Interviewer: How does an antibody grip a site where greasy strand side chains lie among charged ones, and backbone groups need partners too? The target is a DUF6894 domain-containing protein from the Rhizobium/Agrobacterium group, and the binder is an Fv.

The target sequence is MTRYFFHISQSGQTVLDHEGDEFASLDDARTNAVKAVRELVAAKIKSGLIILNEHMEVRDEADALRLIISFHEVIEGQLKR

The starting design is VH: QVQLVQSGAEVKKPGSSVKVSCKASGGTISFLAVSWVRQAPGQGLEWMGWIFPYFGEFNYAQKFQGRVIITADESSNTAYMELNSLKSEDTAVYYCAKLRNDFSGGVLTIDGGGFDIWGQGTMVTVSS VL: DIVLTQTPLSLPVSLGDQASISCRSSQSLVDSDGDDLLHWYLQKPGQSPKLLIYKASNRASGVPDRFSGSGSGTDFTLKISRVEAEDLGVYFCSQIDNKLKSTFGAGTKLELK

This is the structural model for those sequences.
């Protein structure tokens, strides 16, 4: 089990995840991160907010950058069908 | 397939500056972690610093702190390395290289697997 | 900073020989997933370095299976089971830390006797 931290860069600010969560693998953390980004995007759409250059950074306990999830690119993948 | 193509050889005088370009094709520079690595004649490889343009993040080796500036221009899909206050010891081939990464489904994965694509190198000669 | 020590610095061989190159790290290179973040490059004369092995034992695309990497923690080995002329050049080990800083070994020159 590895602890990962899910930080969010929004509107020129970074919101730090101080607690993190434990996952058996980076793939499990990736699945969780994509789901969380989708939920955040959905909330912004419901509120009539614009999705700008926002992203989620996933880091481990050593502060190593492991994943970056682009809010914009996640939506673009959903719109191509 | 990402490719990195660097600017041509340069001859410089001590005290001047050089700015080497590294143009990406087959990929978008914003999603690449680009490092600069140099090699003096007959010597090994020396890491200088990196940039990750998507985040606007960069980091420099302590030896080059205050002399090196690494930037990227998204409109030209090009990274740059500028080295100031040149000395004869700065004579070297300068390489740009990208870190292995996987981009899929809006997710950029940094797997820590080393530098998988290198530019062809730029010879910079510093002589009086 | 993490220091990588390669031995030998020069390795004379005949074609068809087995070759073995060592890289020792001043610190463990194991990441949070248990991967060893030690990489091997070949630089042929007049060329850029080319990735051979990543994460201690994984061959990069297009790398022949006569190249193999092994080791863990602080001690790593690159082996060539049967040296060919195209394998001559300088081999570097390298690591990338959690802040994406990189260091390289001094290199091992594989050359004909």
């Amino acid at each position: 089990m590895t602890r990962y931290f899910f930080h969010i860069s929004q509107s020129g600010q970074t919101v730090l995840d101080h607690e993190g969560d434990e996952f058996a693998s980076l793939d499990d953390a990736r699945t969780n991160a994509v789901k969380a980004v989708r939920e955040l995007v959905a909330a912004k759409i419901k509120s009539g907010l614009i999705i700008l250059n926002e992203h989620m950074e996933v880091r481990d306990e050593a502060d190593a950058l492991r994943l970056i999830i682009s809010f914009h690119e996640v939506i673009e993948g959903q719109l191509k069908r | 397939q990402v490719q990195l193509v660097q600017s041509g050889a340069e001859v410089k005088k001590p005290g001047s500056s050089v700015k080497v370009s590294c143009k990406a094709s087959g990929g978008t520079i914003s999603f690449l972690a680009v490092s600069w690595v140099r090699q003096a004649p007959g010597q090994g490889l020396e890491w200088m610093g990196w940039i990750f343009p998507y985040f606007g993040e960069f980091n420099y080796a302590q030896k080059f702190q205050g002399r090196v500036i690494i930037t990227a221009d998204e409109s030209s899909n090009t990274a740059y390395m500028e080295l100031n206050s040149l000395k004869s010891e700065d004579t070297a081939v300068y390489y740009c290289a990208k870190l292995r990464n996987d981009f899929s489904g809006g997710v950029l994965t940094i797997d820590g697997g080393g530098f998988d694509i290198w530019g062809q190198g730029t010879m910079v000669t510093v002589s009086s | 900073d993490i220091v990588l020590t390669q031995t030998p610095l020069s390795l004379p061989v005949s074609l068809g020989d087995q070759a073995s190159i060592s890289c020792r790290s001043s610190q463990s290179l194991v990441d949070s997933d248990g991967d060893d973040l030690l990489h091997w490059y070949l630089q042929k004369p007049g060329q850029s370095p080319k990735l051979l092995i990543y994460k201690a034992s994984n061959r990069a695309s297009g790398v022949p299976d006569r190249f193999s990497g092994s080791g863990s923690g602080t001690d790593f080995t690159l082996k060539i089971s049967r040296v060919e002329a195209e394998d001559l050049g300088v081999y570097f080990c390298s690591q990338i830390d959690n802040k994406l800083k990189s260091t390289f070994g001094a290199g091992t020159k594989l050359e004909l006797k």

Designer: Every structure and effect on binding here comes from computation, not experiment. Binder residues are labelled VH or VL and numbered sequentially along each chain. Each candidate is compared with the template, the best design so far.

Interviewer: VH Ala33, in CDR-H1, has no lasting contact with the target. Is binding enhanced by Ala33→Ile?

Designer: No, predicted binding is essentially unaltered, so the template stays. Isoleucine doesn't engage the target either. Salt bridges from VH Glu57 to target Arg59 and VL Asp31 to target Arg66 disappear without apparent cost.

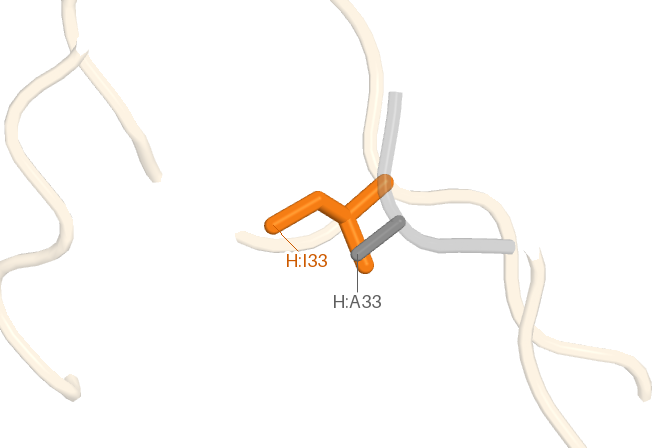
VH Ala33→Ile, with the old side chain gray and the new orange; target residues, blue elsewhere, are too distant to draw. In every panel, a dashed line is a polar contact in that particular model; some don't hold up in repeat predictions, and the text doesn't count them.

Interviewer: In CDR-H3, VH Ser104 makes a backbone hydrogen bond to target Arg30, and VH Val107 rests against target Arg30 and Ile69. True or false: Ser104→Tyr with Val107→Ile weakens binding.

Designer: True, it is predicted to be far weaker. Tyrosine finds no steady partner, although isoleucine keeps valine's contacts and adds target Val34. The loop may have little room for extra bulk, but neither mutation can be blamed alone.

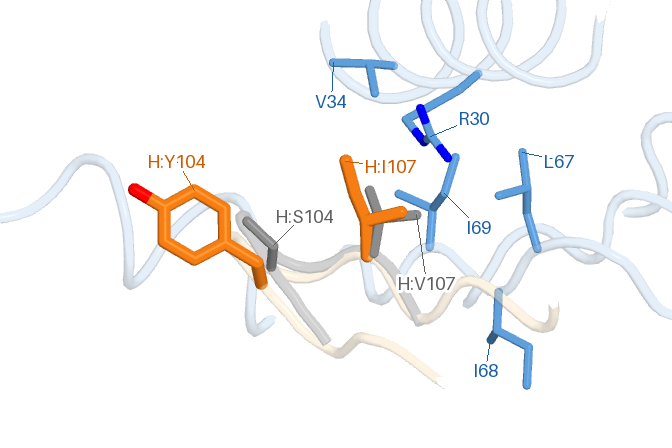
VH Ser104→Tyr and Val107→Ile, with target Arg30, Val34 and Ile69.

Interviewer: Neither VH Thr28 nor VH Gly112 holds a target contact. Could you help me understand how Thr28→Ser with Gly112→Arg affects recognition?

Designer: Predicted recognition improves, and this candidate becomes the template. Serine stays out of contact, arginine in CDR-H3 only grazes target Ala64, and the VH Glu57 and VL Asp31 salt bridges drop out. These contacts don't explain the gain, so the credit belongs to the pair.

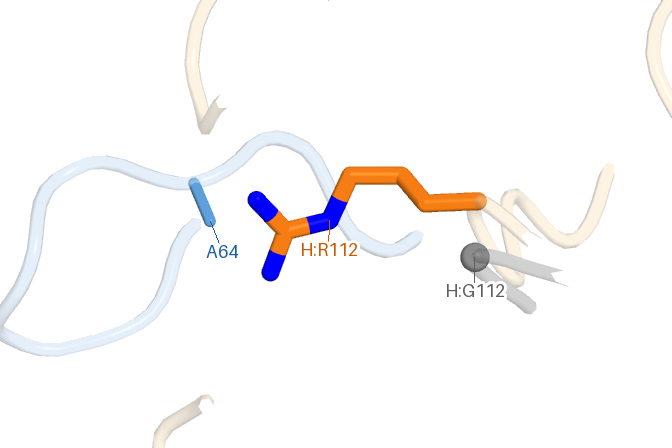
VH Gly112→Arg, with target Ala64.

Interviewer: In CDR-H2, VH Phe52 lies against target Ile68. Does Phe52→Asn enhance binding?

Designer: No, modelled binding is diminished. Asparagine makes no lasting contact. Elsewhere, VH Glu57 regains its bridge to target Arg59, while VH Arg112 approaches the similarly charged target Arg66. A small polar amide probably can't replace the ring's hydrophobic cover over Ile68.

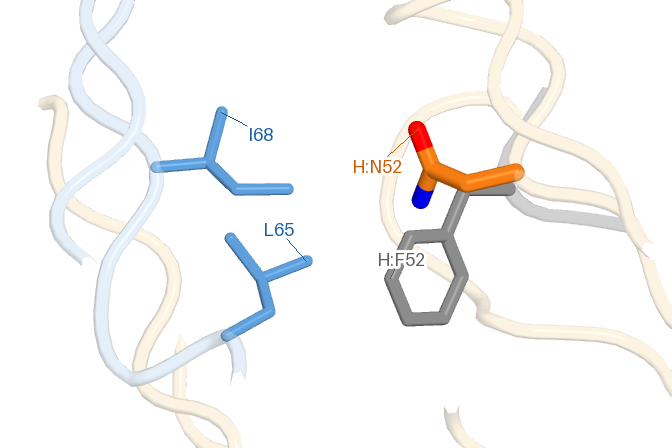
VH Phe52→Asn, with target Leu65 and Ile68.

Interviewer: VH Glu57 sits near another acid, the target's own Glu57, while VL Asp36 has no steady contact. True or false: VH Glu57→Leu with VL Asp36→Asn makes a weaker binder.

Designer: False; computed binding barely shifts, and neither is kept. Leucine brushes target Glu57 and Ile68, and asparagine remains unengaged. That suggests the repulsion between the acids costs little.

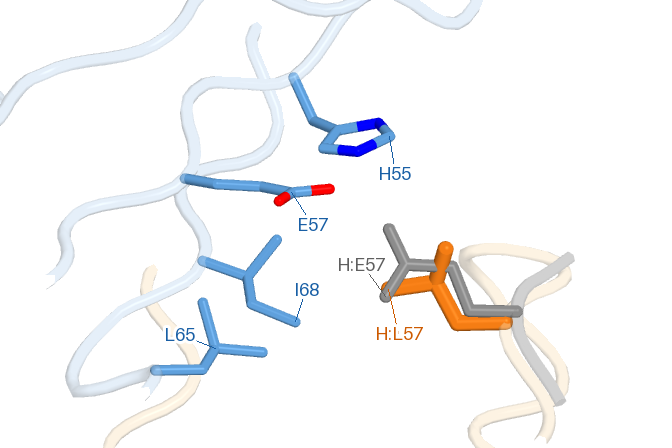
VH Glu57→Leu, with target His55, Glu57, Leu65 and Ile68.

Interviewer: VH Thr109, in CDR-H3, leans on target Leu67. I wonder what Thr109→Glu does for recognition.

Designer: It looks essentially the same in the prediction, so threonine stays. Glutamate touches target Leu26 and Leu67 and forms a salt bridge with target Arg30. The cost of taking water away from its charge may cancel those gains.

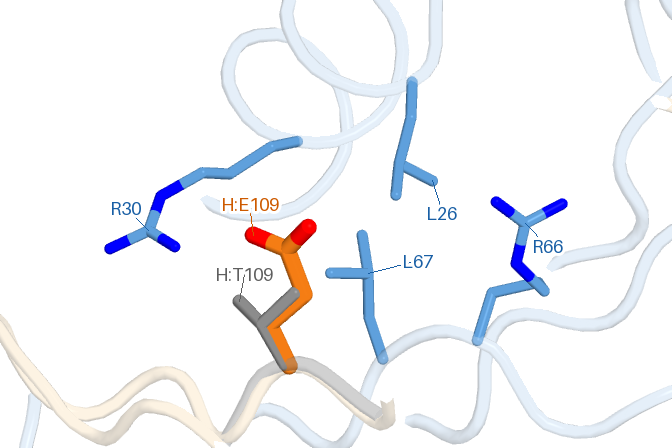
VH Thr109→Glu, with target Leu26, Arg30 and Leu67.

Interviewer: VH Gly105 just reaches target Val74, and VH Glu57 still faces target Glu57. Is binding enhanced by Gly105→Asp with Glu57→Leu?

Designer: No, it is predicted to be essentially unaltered, and the template stands. Aspartate skims target Arg30 and Val74 without forming a salt bridge, and leucine skims target Glu57 and Ile68. Such glancing contacts probably add little.

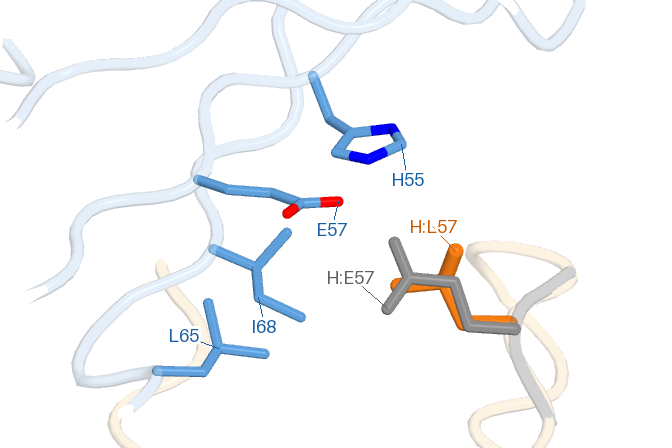
VH Glu57→Leu, with target His55, Glu57, Leu65 and Ile68.

Interviewer: VH Ser104 has its backbone bond to target Arg30, and VH Thr109 its contact with target Leu67. True or false: Ser104→Gly with Thr109→Val weakens binding.

Designer: False; expected binding hardly moves, and neither carries forward. Glycine loses the bond, while valine, shaped much like threonine, still meets Leu67. That bond appears dispensable, at least in this pairing.

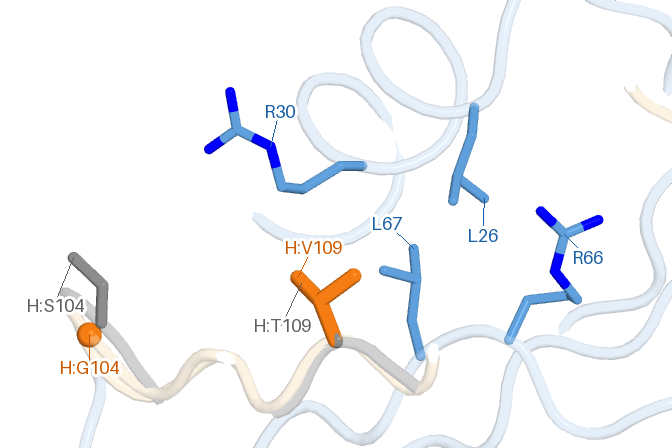
VH Ser104→Gly and Thr109→Val, with target Leu26, Arg30 and Leu67.

Interviewer: VH Phe55 covers target His55 and Ile68. In CDR-L1, VL Ser32 rests on target Asp60 and hydrogen-bonds to it and target Arg66. How do Phe55→Asp and Ser32→Asn together affect recognition?

Designer: Predicted recognition suffers. Aspartate trades the ring's packing for a salt bridge with target Arg59, and asparagine trades serine's contacts for a backbone hydrogen bond to target Thr2. VH Tyr54 also shifts from target Ser70 to target Glu57. Lost aromatic cover is a plausible cause, though this candidate doesn't separate the mutations.

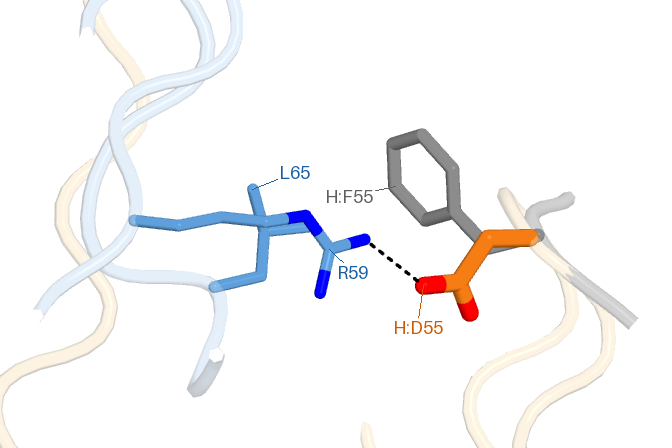
VH Phe55→Asp, with the old binder laid onto the new pose, beside target Arg59 and Leu65.

Interviewer: So VL Ser32 retains its bonds to target Asp60 and Arg66. Is binding enhanced by Ser32→Val?

Designer: Yes, predicted binding is enhanced, and this becomes the template. Valine gives up those hydrogen bonds and nestles against target Thr2 and Asp60. A hydroxyl can bond to water about as well as to protein, so compact nonpolar packing may be worth more here.

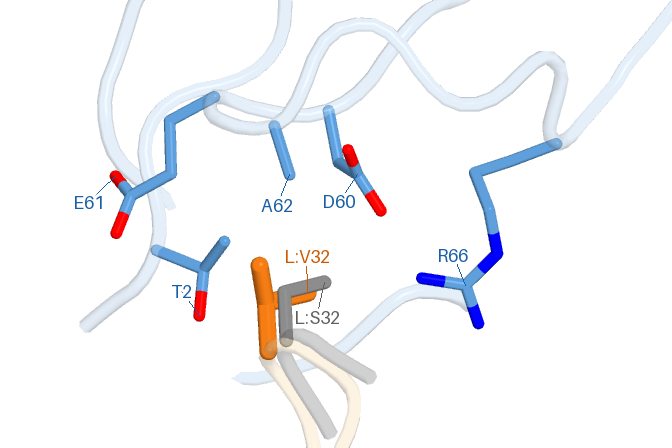
VL Ser32→Val, with target Thr2, Asp60 and Arg66.

Interviewer: VH Gly106 hydrogen-bonds to target Ser70, backbone to backbone. True or false: Gly106→Lys weakens binding.

Designer: True, modelled binding weakens. Lysine lies against target Glu73 and forms a salt bridge with it, but the backbone bond goes, as does the packing of VH Phe103 on Glu73 and VH Ile110 on target Arg66. Glycine probably lets the loop approach the strand in a way lysine cannot.

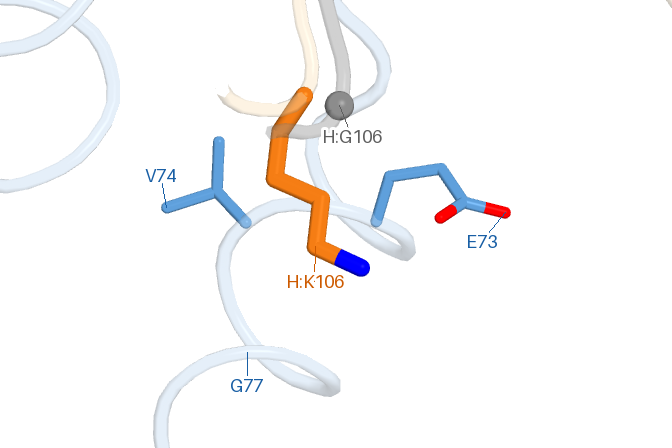
VH Gly106→Lys, with target Glu73, Val74 and Gly77.

Interviewer: VH Phe55 sits on target His55 and Ile68, and VL Asp33 forms a salt bridge with target Arg66. Can you explain the effect of Phe55→Tyr with Asp33→Asn on recognition?

Designer: Computed recognition looks much the same, so the template stays. Tyrosine keeps the ring's contacts, adds target Glu57 and Leu65, and hydrogen-bonds to target Glu57 and Arg59. Asparagine hydrogen-bonds to target Thr2 and Arg66. Both may preserve the essential chemistry, or a gain may mask a loss.

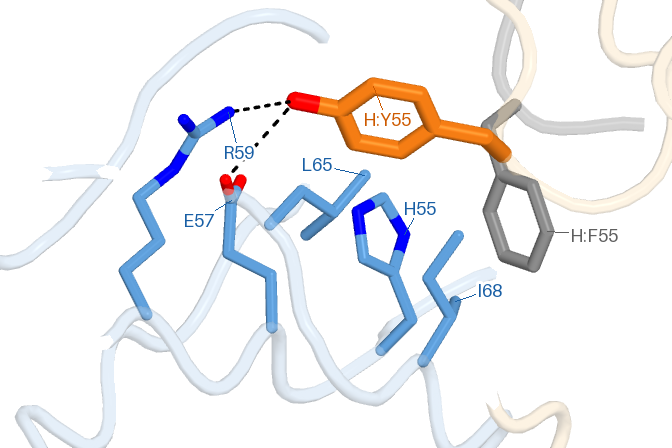
VH Phe55→Tyr, with target His55, Glu57, Arg59, Leu65 and Ile68.

Interviewer: VH Ser30 has no steady partner, while VH Thr109 now hydrogen-bonds to target Arg30 besides touching target Leu67. Does Ser30→Gly with Thr109→Glu enhance binding?

Designer: No, predicted binding is essentially unchanged, and neither is kept. Glycine makes no lasting contact. Glutamate meets target Leu26 and Leu67 but lies near target Asp27, whose like charge may offset the added packing.

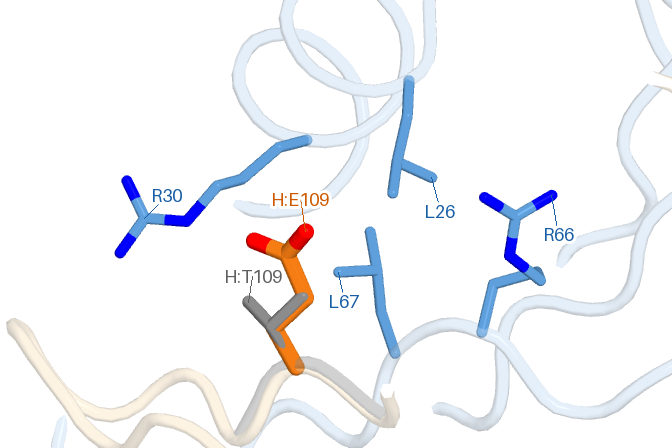
VH Thr109→Glu, with target Leu26, Arg30 and Leu67.

Interviewer: VL Asp33 still pairs with target Arg66. True or false: Asp33→Tyr makes a weaker binder.

Designer: True, far weaker in the prediction. Yet tyrosine contacts target Thr2, Tyr4 and Arg66, hydrogen-bonding to Tyr4 and Arg66. The salt bridge is gone, and VH Ile110 exchanges packing on Arg66 for a backbone hydrogen bond. Since asparagine seems tolerated here, bulk around the arginine probably matters beyond the lost charge.

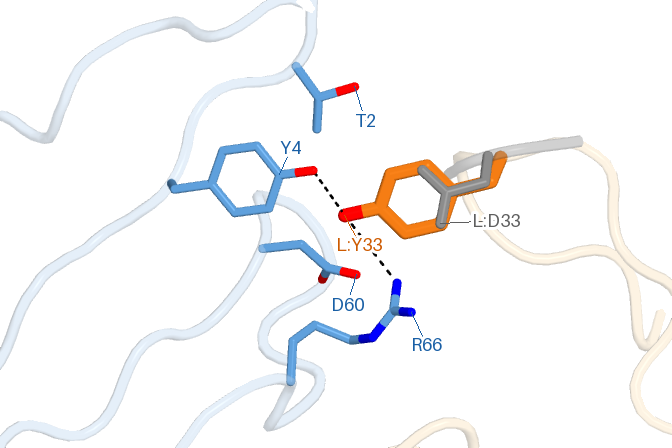
VL Asp33→Tyr, with target Thr2, Tyr4, Asp60 and Arg66.

Interviewer: VH Glu57 remains close to target Glu57. I wonder how reversing the binder's charge with Glu57→Lys affects recognition.

Designer: Modelled recognition is about the same, so glutamate stays. Lysine does form a salt bridge with target Glu57. With acidic, basic and nonpolar residues all faring alike, water may be screening the charges here.

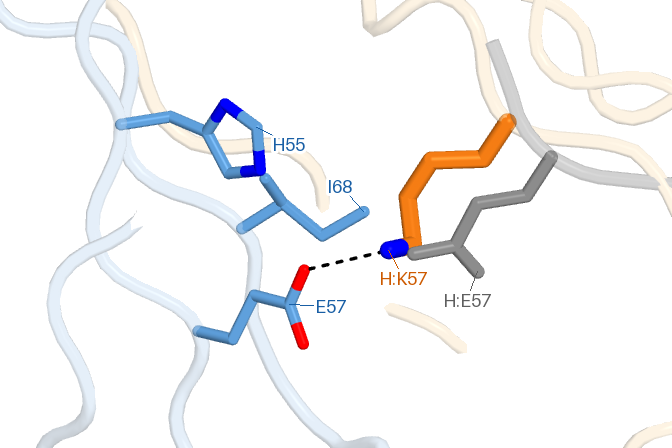
VH Glu57→Lys, with target His55, Glu57 and Ile68.

Interviewer: Back at VL Asp33 and its bridge to target Arg66, is binding enhanced by Asp33→Ala?

Designer: No, it is predicted to be diminished. Alanine scarcely reaches Arg66 and offers neither charge nor a side-chain hydrogen bond. As it adds no bulk, the result suggests that the arginine needs a polar partner.

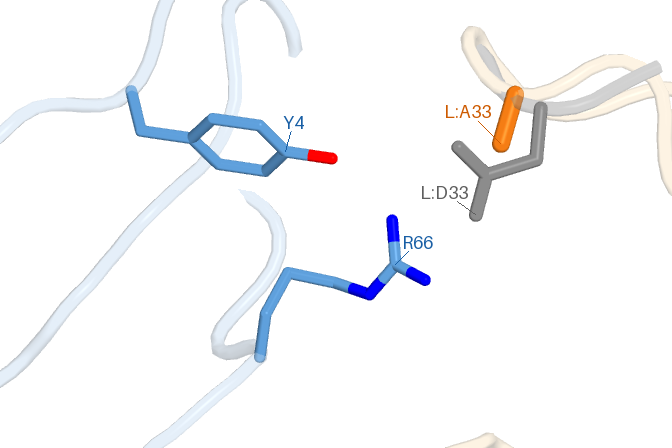
VL Asp33→Ala, with target Tyr4 and Arg66.

Interviewer: VH Thr109 contacts target Arg30 and Leu67, and VL Lys99, in CDR-L3, grazes target Asp63. True or false: Thr109→Glu with Lys99→Gly weakens binding.

Designer: False; predicted binding barely shifts, and the template stands. Glycine loses touch with the target. Glutamate meets target Leu26 and Leu67 and bridges to Arg30, but also neighbours target Asp27, so attraction and repulsion may roughly balance.

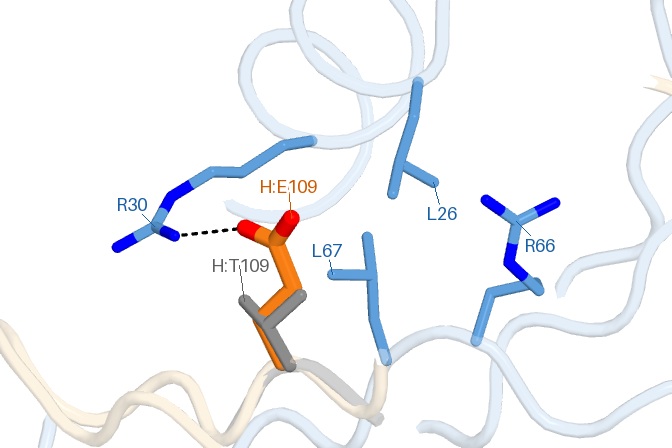
VH Thr109→Glu, with target Leu26, Arg30 and Leu67.

Interviewer: Which design comes out best overall?

Designer: The one carrying VH Thr28→Ser, VH Gly112→Arg and VL Ser32→Val. It is predicted to bind far better than the start, and its interface is modelled with confidence.

Its sequence is VH: QVQLVQSGAEVKKPGSSVKVSCKASGGSISFLAVSWVRQAPGQGLEWMGWIFPYFGEFNYAQKFQGRVIITADESSNTAYMELNSLKSEDTAVYYCAKLRNDFSGGVLTIDRGGFDIWGQGTMVTVSS VL: DIVLTQTPLSLPVSLGDQASISCRSSQSLVDVDGDDLLHWYLQKPGQSPKLLIYKASNRASGVPDRFSGSGSGTDFTLKISRVEAEDLGVYFCSQIDNKLKSTFGAGTKLELK

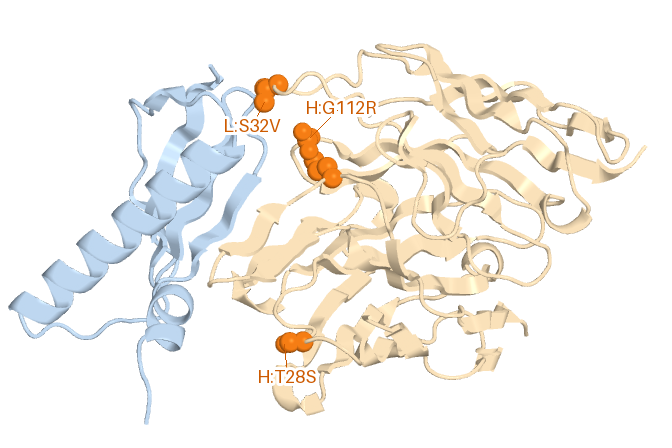
The final complex, with the target pale blue, the binder pale orange and side chains that differ from the start as orange spheres.

Interviewer: What does this target want from a binder?

Designer: The predictions favor a CDR-H3 that runs along the target's strand, pairing the backbones of VH Gly106, Leu108 and Ile110 with target Ser70, Ile68 and Arg66. Nonpolar side chains at VH 107, 108 and 110 cover target Ile69, Ile68 and Leu65, and VH Phe103 rests on target Glu73. In CDR-H2, they favor aromatic rings at VH 52 and 55 over target Ile68 and His55.

In CDR-L1, they favor compact, nonpolar valine at VL 32 and a small polar partner for target Arg66 at VL 33, with aspartate the best supported. VH Ser28 and Arg112 help as a pair, for unclear reasons, while VH 57 and 109 accept different chemistries without gain.

They argue against enlarging VH 104 and 107 together, putting tyrosine or alanine at VL 33, or giving up a ring or a backbone pairing for a salt bridge. On this surface, extra contacts alone are a poor guide to predicted binding.